The target is CutA, a divalent-cation tolerance protein from Alphaproteobacteria. Its binding site combines a loop bearing serine, tyrosine, aspartate and leucine with the adjoining helix and nearby strands rich in aromatic side chains.

Target sequence: MTEALRLLYVTTADAEEARSIGRAAVEAGLAACANVLPAMTSIYRWQGAVEEAGEAVLILKTRAALVAAATDLIRERHSYDLPCVVALPIVGGNRGFLDWIVAETGPRDAR

The binder is a nanobody, numbered sequentially rather than by an antibody scheme.

Starting sequence: QVQLQESGGGLVQAGGSLRLSCTTSGLGFGRYVISWFRQAPGEEREFVGAIGVYTGKTDYADSVKGRFTISRDNAKNTFYLQMNSLKTEDTAVYYCAAGLKRYWTDPEKYLYWGQGTQVTVSS

Predicted starting complex, target first:
């Protein structure tokens, strides 16, 4: 039975924030890996106007069962009042890599 | 770009109440908290409380908890500091500031400040 897997798409103020959150998630076993894309442009509507802002992107690869805990960790560490954290399904791919995501995530052994 | 303007300061007797306003523009969606700080003469700026611009979640310094309340009016982009049971030690210039949630108690991390409004509490 294949474990359900997710990407978490997260936007951050800058690449340093993305790296910091990504490291924490991996160290906690809440993601198998983190990808940091250091620059992107957000375009959004706010107070009746369309605005633009420079940001960074963090992508986490994890199990569906860990999305809630990973989201909580991200919210705790994130600099924004309302951060973007959304989950996308991983619908397939390189089986060995998908198995590795499962192997590298989950409850830690007793501390 | 981000602009803040305080109003509502004045002279009030101890035990009284006063409401400060912070009118804002340019905050952008989802990023900022609004914080109130105060500064007595010769002192450093002291955190009073903060509110999430979108979420409305609040936090307060222990010295004002239970006496001060921060609220917002999203339609007018205005944030309020309601000060009740005022004490002479509440006398200060009050500032509103916009910043990121991670640093919301640290005045040195805020980039956007109002000009300040004087609150004087007489005995």
């Amino acid at each position: 039975m294949t474990e359900a897997l997710r990407l978490l798409y997260v936007t951050t103020a800058d690449a340093e924030e993305a790296r910091s959150i990504g490291r924490a998630a991996v160290e906690a076993g809440l993601a198998a890996c983190a990808n940091v894309l250091p620059a992107m442009t957000s375009i959004y509507r706010w107070q009746g106007a369309v605005e633009e802002a420079g940001e960074a992107v963090l992508i986490l690869k994890t199990r569906a069962a860990l999305v809630a805990a990973a989201t909580d960790l991200i919210r705790e560490r994130h600099s924004y009042d309302l951060p973007c954290v959304v989950a996308l399904p991983i619908v397939g791919g390189n089986r060995g890599f998908l198995d590795w995501i499962v192997a590298e995530t989950g409850p830690r052994d007793a501390r | 770009q981000v602009q803040l303007q305080e109003s509502g300061g004045g002279l009030v007797q101890a035990g009284g109440s006063l409401r400060l306003s912070c009118t804002t523009s340019g905050l952008g969606f989802g990023r900022y908290v609004i914080s109130w700080f105060r500064q007595a003469p010769g002192e450093e700026r002291e955190f009073v409380g903060a509110i999430g611009v979108y979420t409305g979640k609040t936090d307060y310094a222990d010295s004002v908890k239970g006496r001060f309340t921060i609220s917002r009016d999203n339609a007018k982009n205005t944030f309020y500091l309601q000060m009740n049971s005022l004490k002479t030690e509440d006398t200060a210039v009050y500032y509103c500031a916009a910043g990121l949630k991670r640093y919301w108690t640290d005045p040195e991390k805020y980039l956007y400040w109002g000009q300040g409004t004087q609150v004087t509490v007489s005995s």

All structures and binding effects described here are computed, and none is measured.

At the start, the binder's CDR1 and CDR2 meet the target's D81 and L82, with F29 of CDR1 also resting against target Y44 and W46, while CDR3 lies along target S79. Each round alters the baseline, the best design so far. Substitutions always refer to the binder.

## Round 1: L27->F

L27->F in CDR1 is expected to reduce affinity. The leucine only grazes target W46 and Q47, and the phenylalanine variant has no reliable docked structure, so contacts cannot explain the loss. L27 stays.

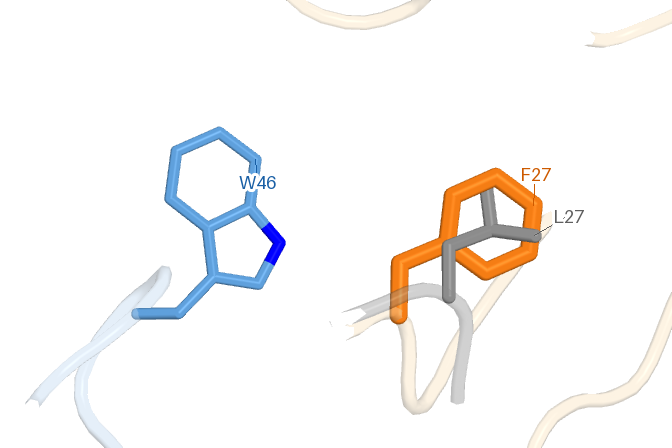
L27->F beside target W46, with the old side chain in gray, the new one in orange and target residues in blue. These views use one predicted model apiece and draw its polar contacts as dashes; the discussion ignores those that don't recur across predictions.

## Round 2: L100->Y

In CDR3, L100->Y is predicted to be helpful. Leucine lies against target S79, whereas tyrosine also reaches Y80, probably because its flat ring covers more of the loop. Y100 enters the baseline.

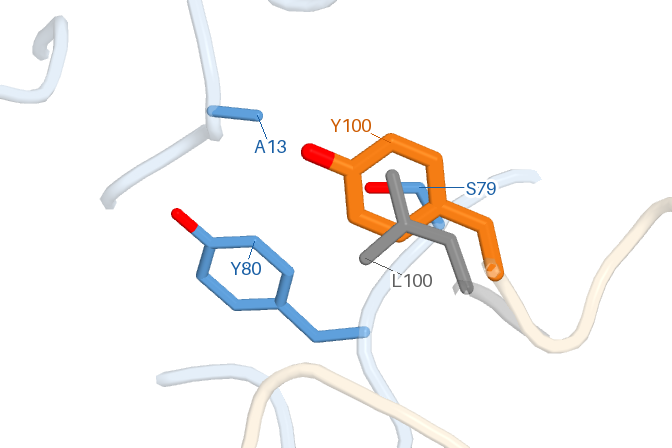
L100->Y with target A13, S79 and Y80.

## Round 3: F29->Y, R31->N and Y100->H

Together, F29->Y and R31->N in CDR1 and Y100->H in CDR3 are predicted to be very harmful. In the baseline, F29 touches the target's Y44, W46 and L82, R31 forms a salt bridge with E55 and hydrogen bonds with Y80 and D81, and Y100 covers S79 and Y80. The variant cannot be placed with confidence, and no single substitution can be blamed. All are discarded.

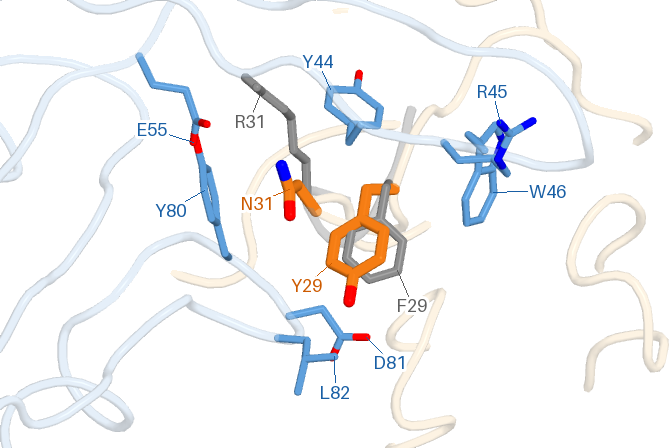
R31->N and F29->Y near target Y44, W46, E55, Y80, D81 and L82.

## Round 4: G28->I and R31->I

The CDR1 pair G28->I and R31->I is expected to reduce affinity sharply. G28 has a backbone hydrogen bond to target W46, and R31 makes polar contacts that an isoleucine side chain cannot. Losing these may matter, but the variant's placement is too uncertain to tell. The baseline stands.

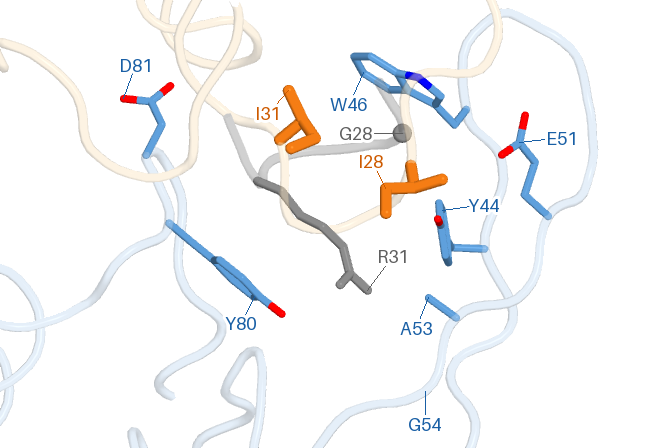
R31->I and G28->I near target W46, A53, G54, Y80 and D81.

## Round 5: Y54->F

Y54->F in CDR2 is predicted to be harmless, with no clear gain. Either ring sits against target W46 and L82, and the backbone bond to D81 persists, so the hydroxyl appears dispensable. Binder R31 loses its salt bridge with target E55 at no evident net cost. Y54 is retained.

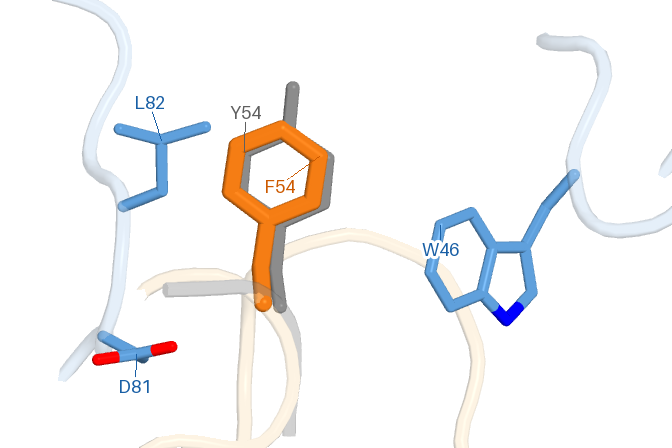
Y54->F with target W46, D81 and L82.

## Round 6: Y54->N and K101->R

Combining Y54->N in CDR2 with K101->R in CDR3 is expected to enhance affinity. N54 gives up target W46 but keeps D81 and L82. Like lysine, R101 bonds to the backbone of target R75 and S79, and it adds bonds to the backbone of H78 and Y80, as suits a side chain with several hydrogen-bond donors. Binder R31 trades its links to target E55 and the Y80 side chain for a bond to the G54 backbone. Neither substitution is isolated here, and both carry forward.

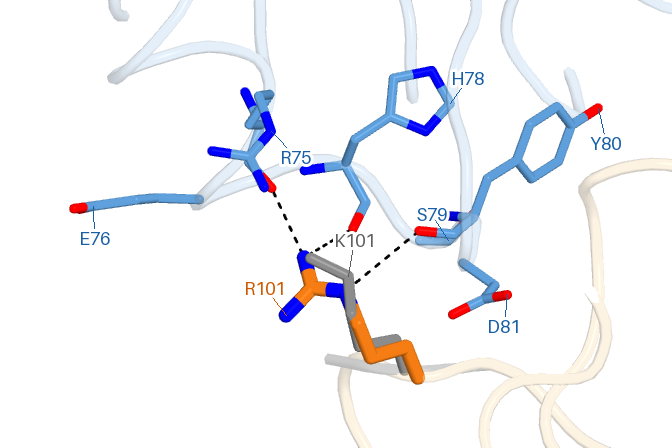
K101->R with target R75, H78, S79, Y80 and D81.

## Round 7: G28->L

An enhancement of affinity is expected from G28->L in CDR1. Leucine settles against target A53, and binder L27 takes over the backbone bond to W46. R31 regains its hydrogen bond to target Y80, while F29 slips off L82 and R101 off D81. Added nonpolar contact with the strand plausibly outweighs these losses, and L28 joins the baseline.

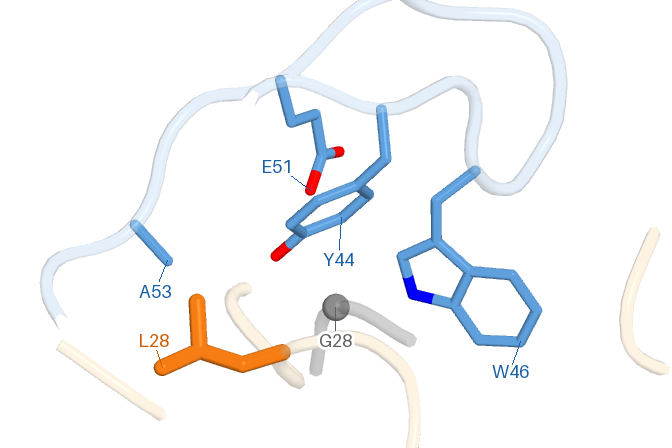
G28->L with target Y44, W46, E51 and A53.

## Round 8: V33->A and T105->G

V33->A in CDR1 and T105->G in CDR3 are jointly predicted to be helpful. Neither position touches the target steadily, before or after, so the effect is presumably indirect. In the binder's framework, A75 and K76 replace N77 as partners of target Q47, and K76 also meets W46. Binder K57 moves away from the like-charged target R75, although R101 loses its bond to that residue. Both substitutions are kept.

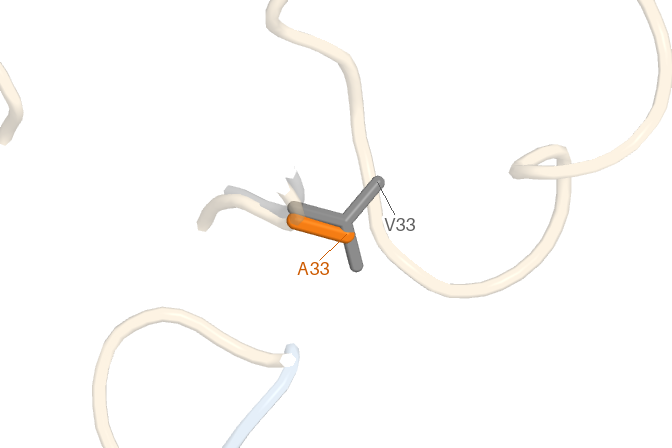
V33->A, with no target residue close enough to be drawn.

## Round 9: Y100->R and R101->Y

Exchanging neighbors in CDR3, with Y100->R and R101->Y, is predicted to be harmful. Y100 by now spans target A13, S79 and Y80, whereas arginine engages only S79. Y101 keeps the backbone pairing with S79 and touches Y80, but cannot form the salt bridge that R101 now makes with D81. Either loss could contribute, and the exchange is dropped.

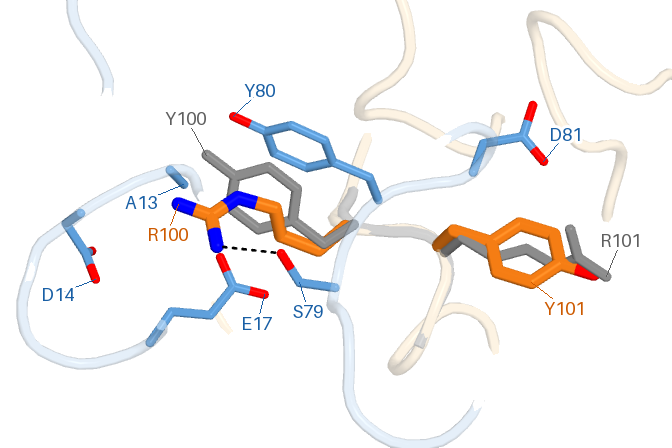
R101->Y and Y100->R near target A13, S79, Y80 and D81.

## Round 10: F29->M and G52->F

A large reduction in affinity is expected from F29->M in CDR1 with G52->F in CDR2. The first removes a ring from target Y44 and W46, and the second adds bulk where glycine just brushes D81. Lost aromatic contact and crowding are both possible, but no dependable complex emerges to distinguish them. Neither is adopted.

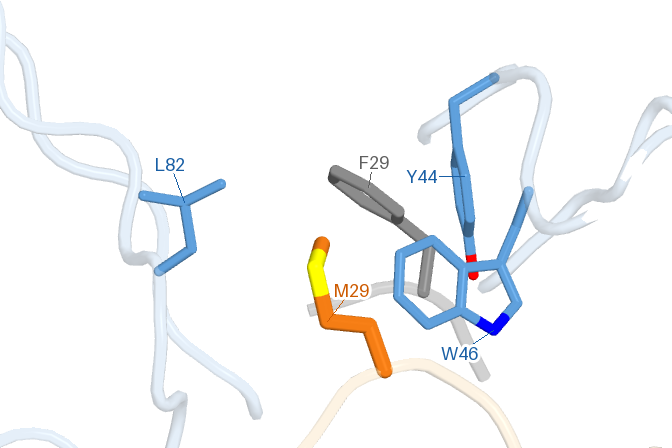
F29->M with target Y44, W46 and L82.

## Round 11: L27->N

L27->N in CDR1 is expected to reduce affinity. Asparagine hydrogen-bonds to target Y44 and touches E51, but the backbone bond to W46 disappears. Binder L28 gains contact with W46, while T55 leaves target L82 and K57 approaches R75 again. The new polar contact apparently fails to repay this rearrangement, so L27 remains.

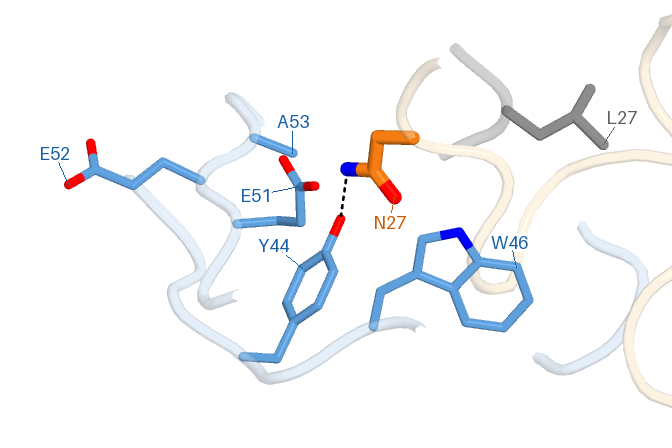
L27->N with target Y44, W46, E51 and A53.

## Round 12: N54->T and R101->H

The prediction for N54->T in CDR2 with R101->H in CDR3 is that the pair is harmful. Threonine preserves the contacts with target D81 and L82. Histidine, shorter and mostly neutral, lies against Y80 and D81 without the salt bridge, and binder K57 nears target R75. Less favorable electrostatics may be responsible. The baseline is unchanged.

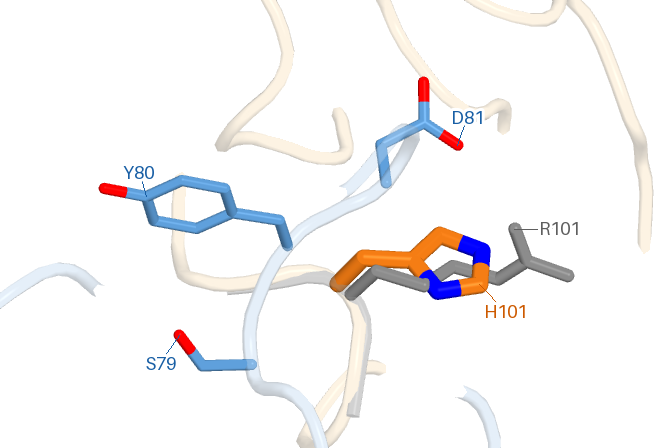
R101->H with target S79, Y80 and D81.

## Round 13: G30->R, N54->Y and Y110->M

G30->R in CDR1, N54->Y in CDR2 and Y110->M in CDR3 are together expected to enhance affinity. R30 keeps glycine's backbone pairing with target D81 and L82, while its side chain lies along L82 and bonds to that residue's backbone. The restored Y54 recovers W46, and position 110 stays out of steady contact. Binder R102 gains a bond to the target's E76 backbone, though K57 sits near R75. Fuller coverage around L82 and W46 may explain the gain, but the credit cannot be divided. All carry forward.

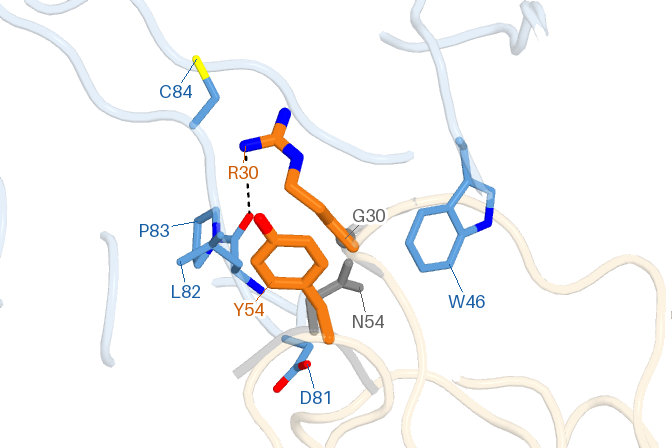
G30->R and N54->Y with target W46, D81, L82, P83 and C84.

## Round 14: Y100->P

Y100->P in CDR3 is predicted to be harmful. Proline keeps target S79 but misses A13 and Y80. Binder R102 also loses its hold on H78 and S79, which suggests that proline's constrained backbone reshapes the loop. Y100 stays.

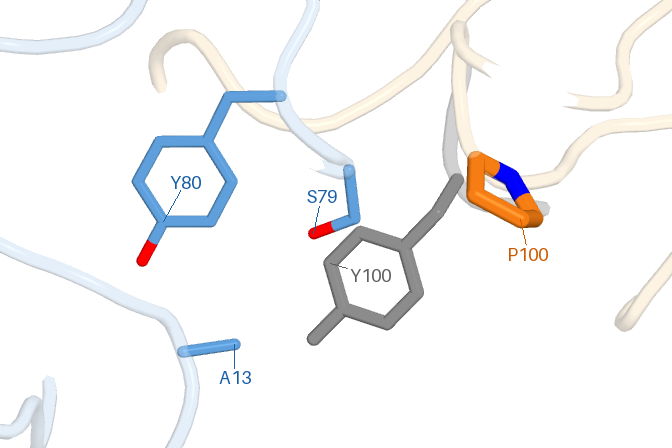
Y100->P with target A13, S79 and Y80.

## Round 15: Y100->R

On its own, Y100->R in CDR3 is expected to reduce affinity greatly. Arginine hydrogen-bonds to target S79 but leaves A13 and Y80. Binder R31 loses its backbone pairing with D81, while N77 regains Q47. A flexible, charged chain seems a poor replacement for the ring, and it is not kept.

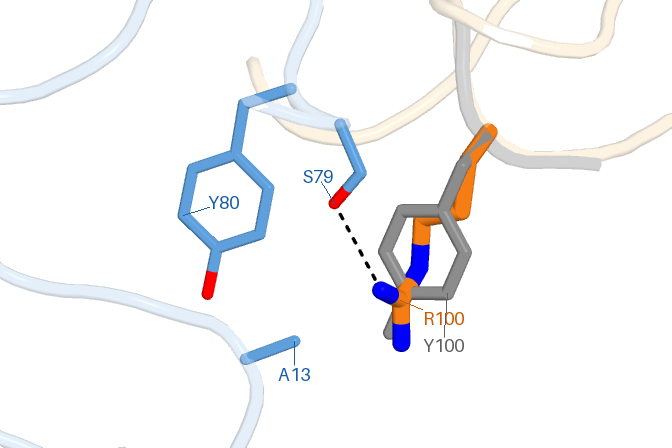
Y100->R with target A13, S79 and Y80.

## Round 16: Y100->W and R102->Q

In CDR3, Y100->W with R102->Q is predicted to be severely harmful. The baseline's Y100 covers target A13, S79 and Y80, and its R102 runs along E76 through S79. Neither replacement holds any steady contact. Tryptophan may be too large or glutamine too short, but the pair cannot separate these possibilities. Both are set aside.

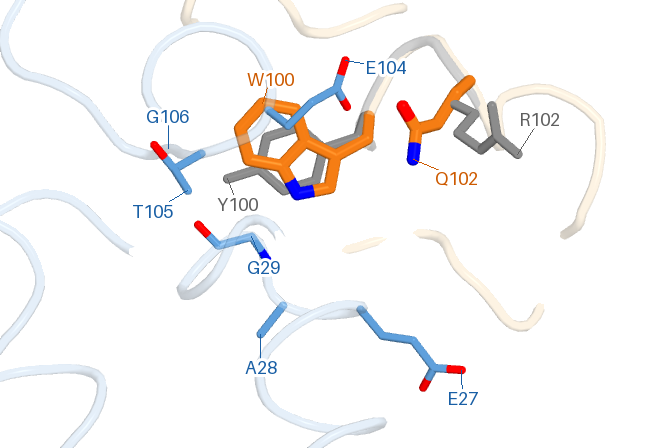
Y100->W and R102->Q, with the old binder laid onto the new pose, near target E27, A28, G29, E104, T105 and G106.

## Round 17: R101->K

R101->K in CDR3 is expected to leave affinity about the same. Lysine keeps the backbone pairing with target S79 and touches D81, but loses the salt bridge and the contact with Y80. The bridge itself thus seems inessential, which also cautions against crediting arginine alone for round 6. R101 remains in the baseline.

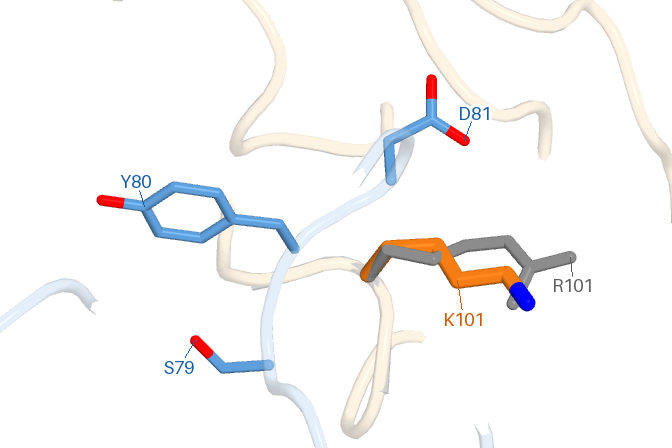
R101->K with target S79, Y80 and D81.

## Round 18: R30->W, Y54->N and Y100->S

R30->W, Y54->N and Y100->S, one in each CDR, are predicted to be very harmful together. W30 keeps the backbone pairing, but its side chain turns from target L82 toward Y44, E55 and Y80. N54 loses W46, and S100 engages only S79. Binder L27 also loses its bond to W46, and the framework contacts with Q47 shift. The damage may be cumulative, and none of these is retained.

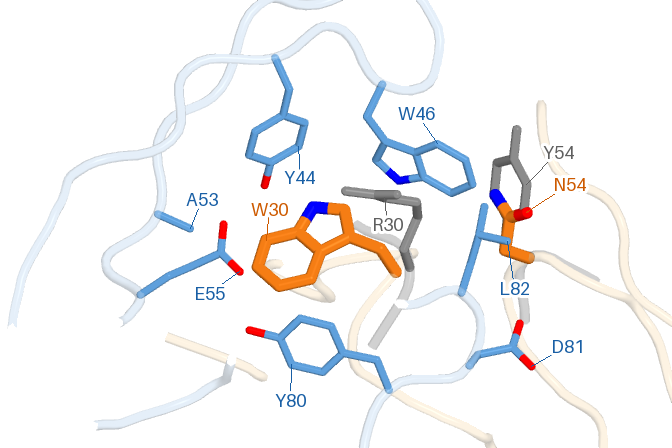
R30->W and Y54->N near target Y44, W46, E55, Y80, D81 and L82.

## What the target wants from a binder

The best design is the baseline from round 13, which has a confidently modelled interface and far better predicted binding than the start. It carries G28->L, G30->R, V33->A, L100->Y, K101->R, T105->G and Y110->M.

Final sequence: QVQLQESGGGLVQAGGSLRLSCTTSGLLFRRYAISWFRQAPGEEREFVGAIGVYTGKTDYADSVKGRFTISRDNAKNTFYLQMNSLKTEDTAVYYCAAGYRRYWGDPEKMLYWGQGTQVTVSS

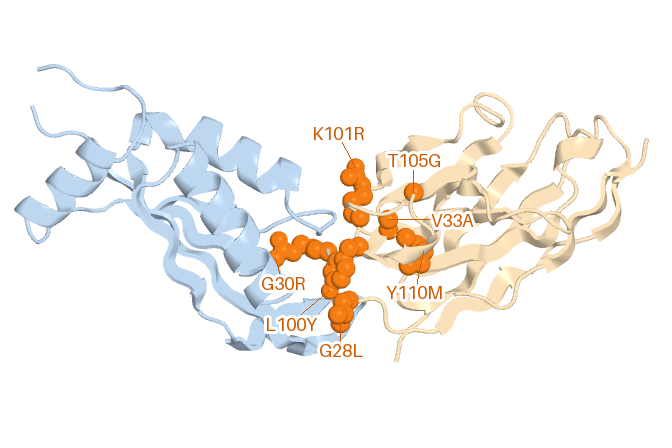
The final complex, with the target in pale blue, the binder in pale orange and side chains that differ from the start as orange spheres.

The predictions favor a binder that pairs its backbone with the target's S79 to L82 loop, through positions 30, 31, 101 and 102, while CDR2 residues 53 to 55 hydrogen-bond to D81. Around target Y44 and W46 they favor nonpolar and aromatic side chains: leucine at binder positions 27 and 28, phenylalanine at 29, and tyrosine or phenylalanine at 54, although asparagine there can be accommodated. The framework adds contacts with target W46 and Q47.

The clearest preference is for tyrosine at binder position 100, covering target A13, S79 and Y80. Position 101 accepts arginine or lysine beside D81. Arginines at 30, 31 and 102 reach target backbone atoms, and the small residues at 33 and 105 may act indirectly, but the evidence for these, as for F29, comes only from combined substitutions.

The predictions argue against phenylalanine or asparagine at 27 and against proline or arginine at 100. Replacing F29, R31 or R102, removing the charge at 101 and adding bulk at 52 each appear only in unfavorable combinations, and so call for caution.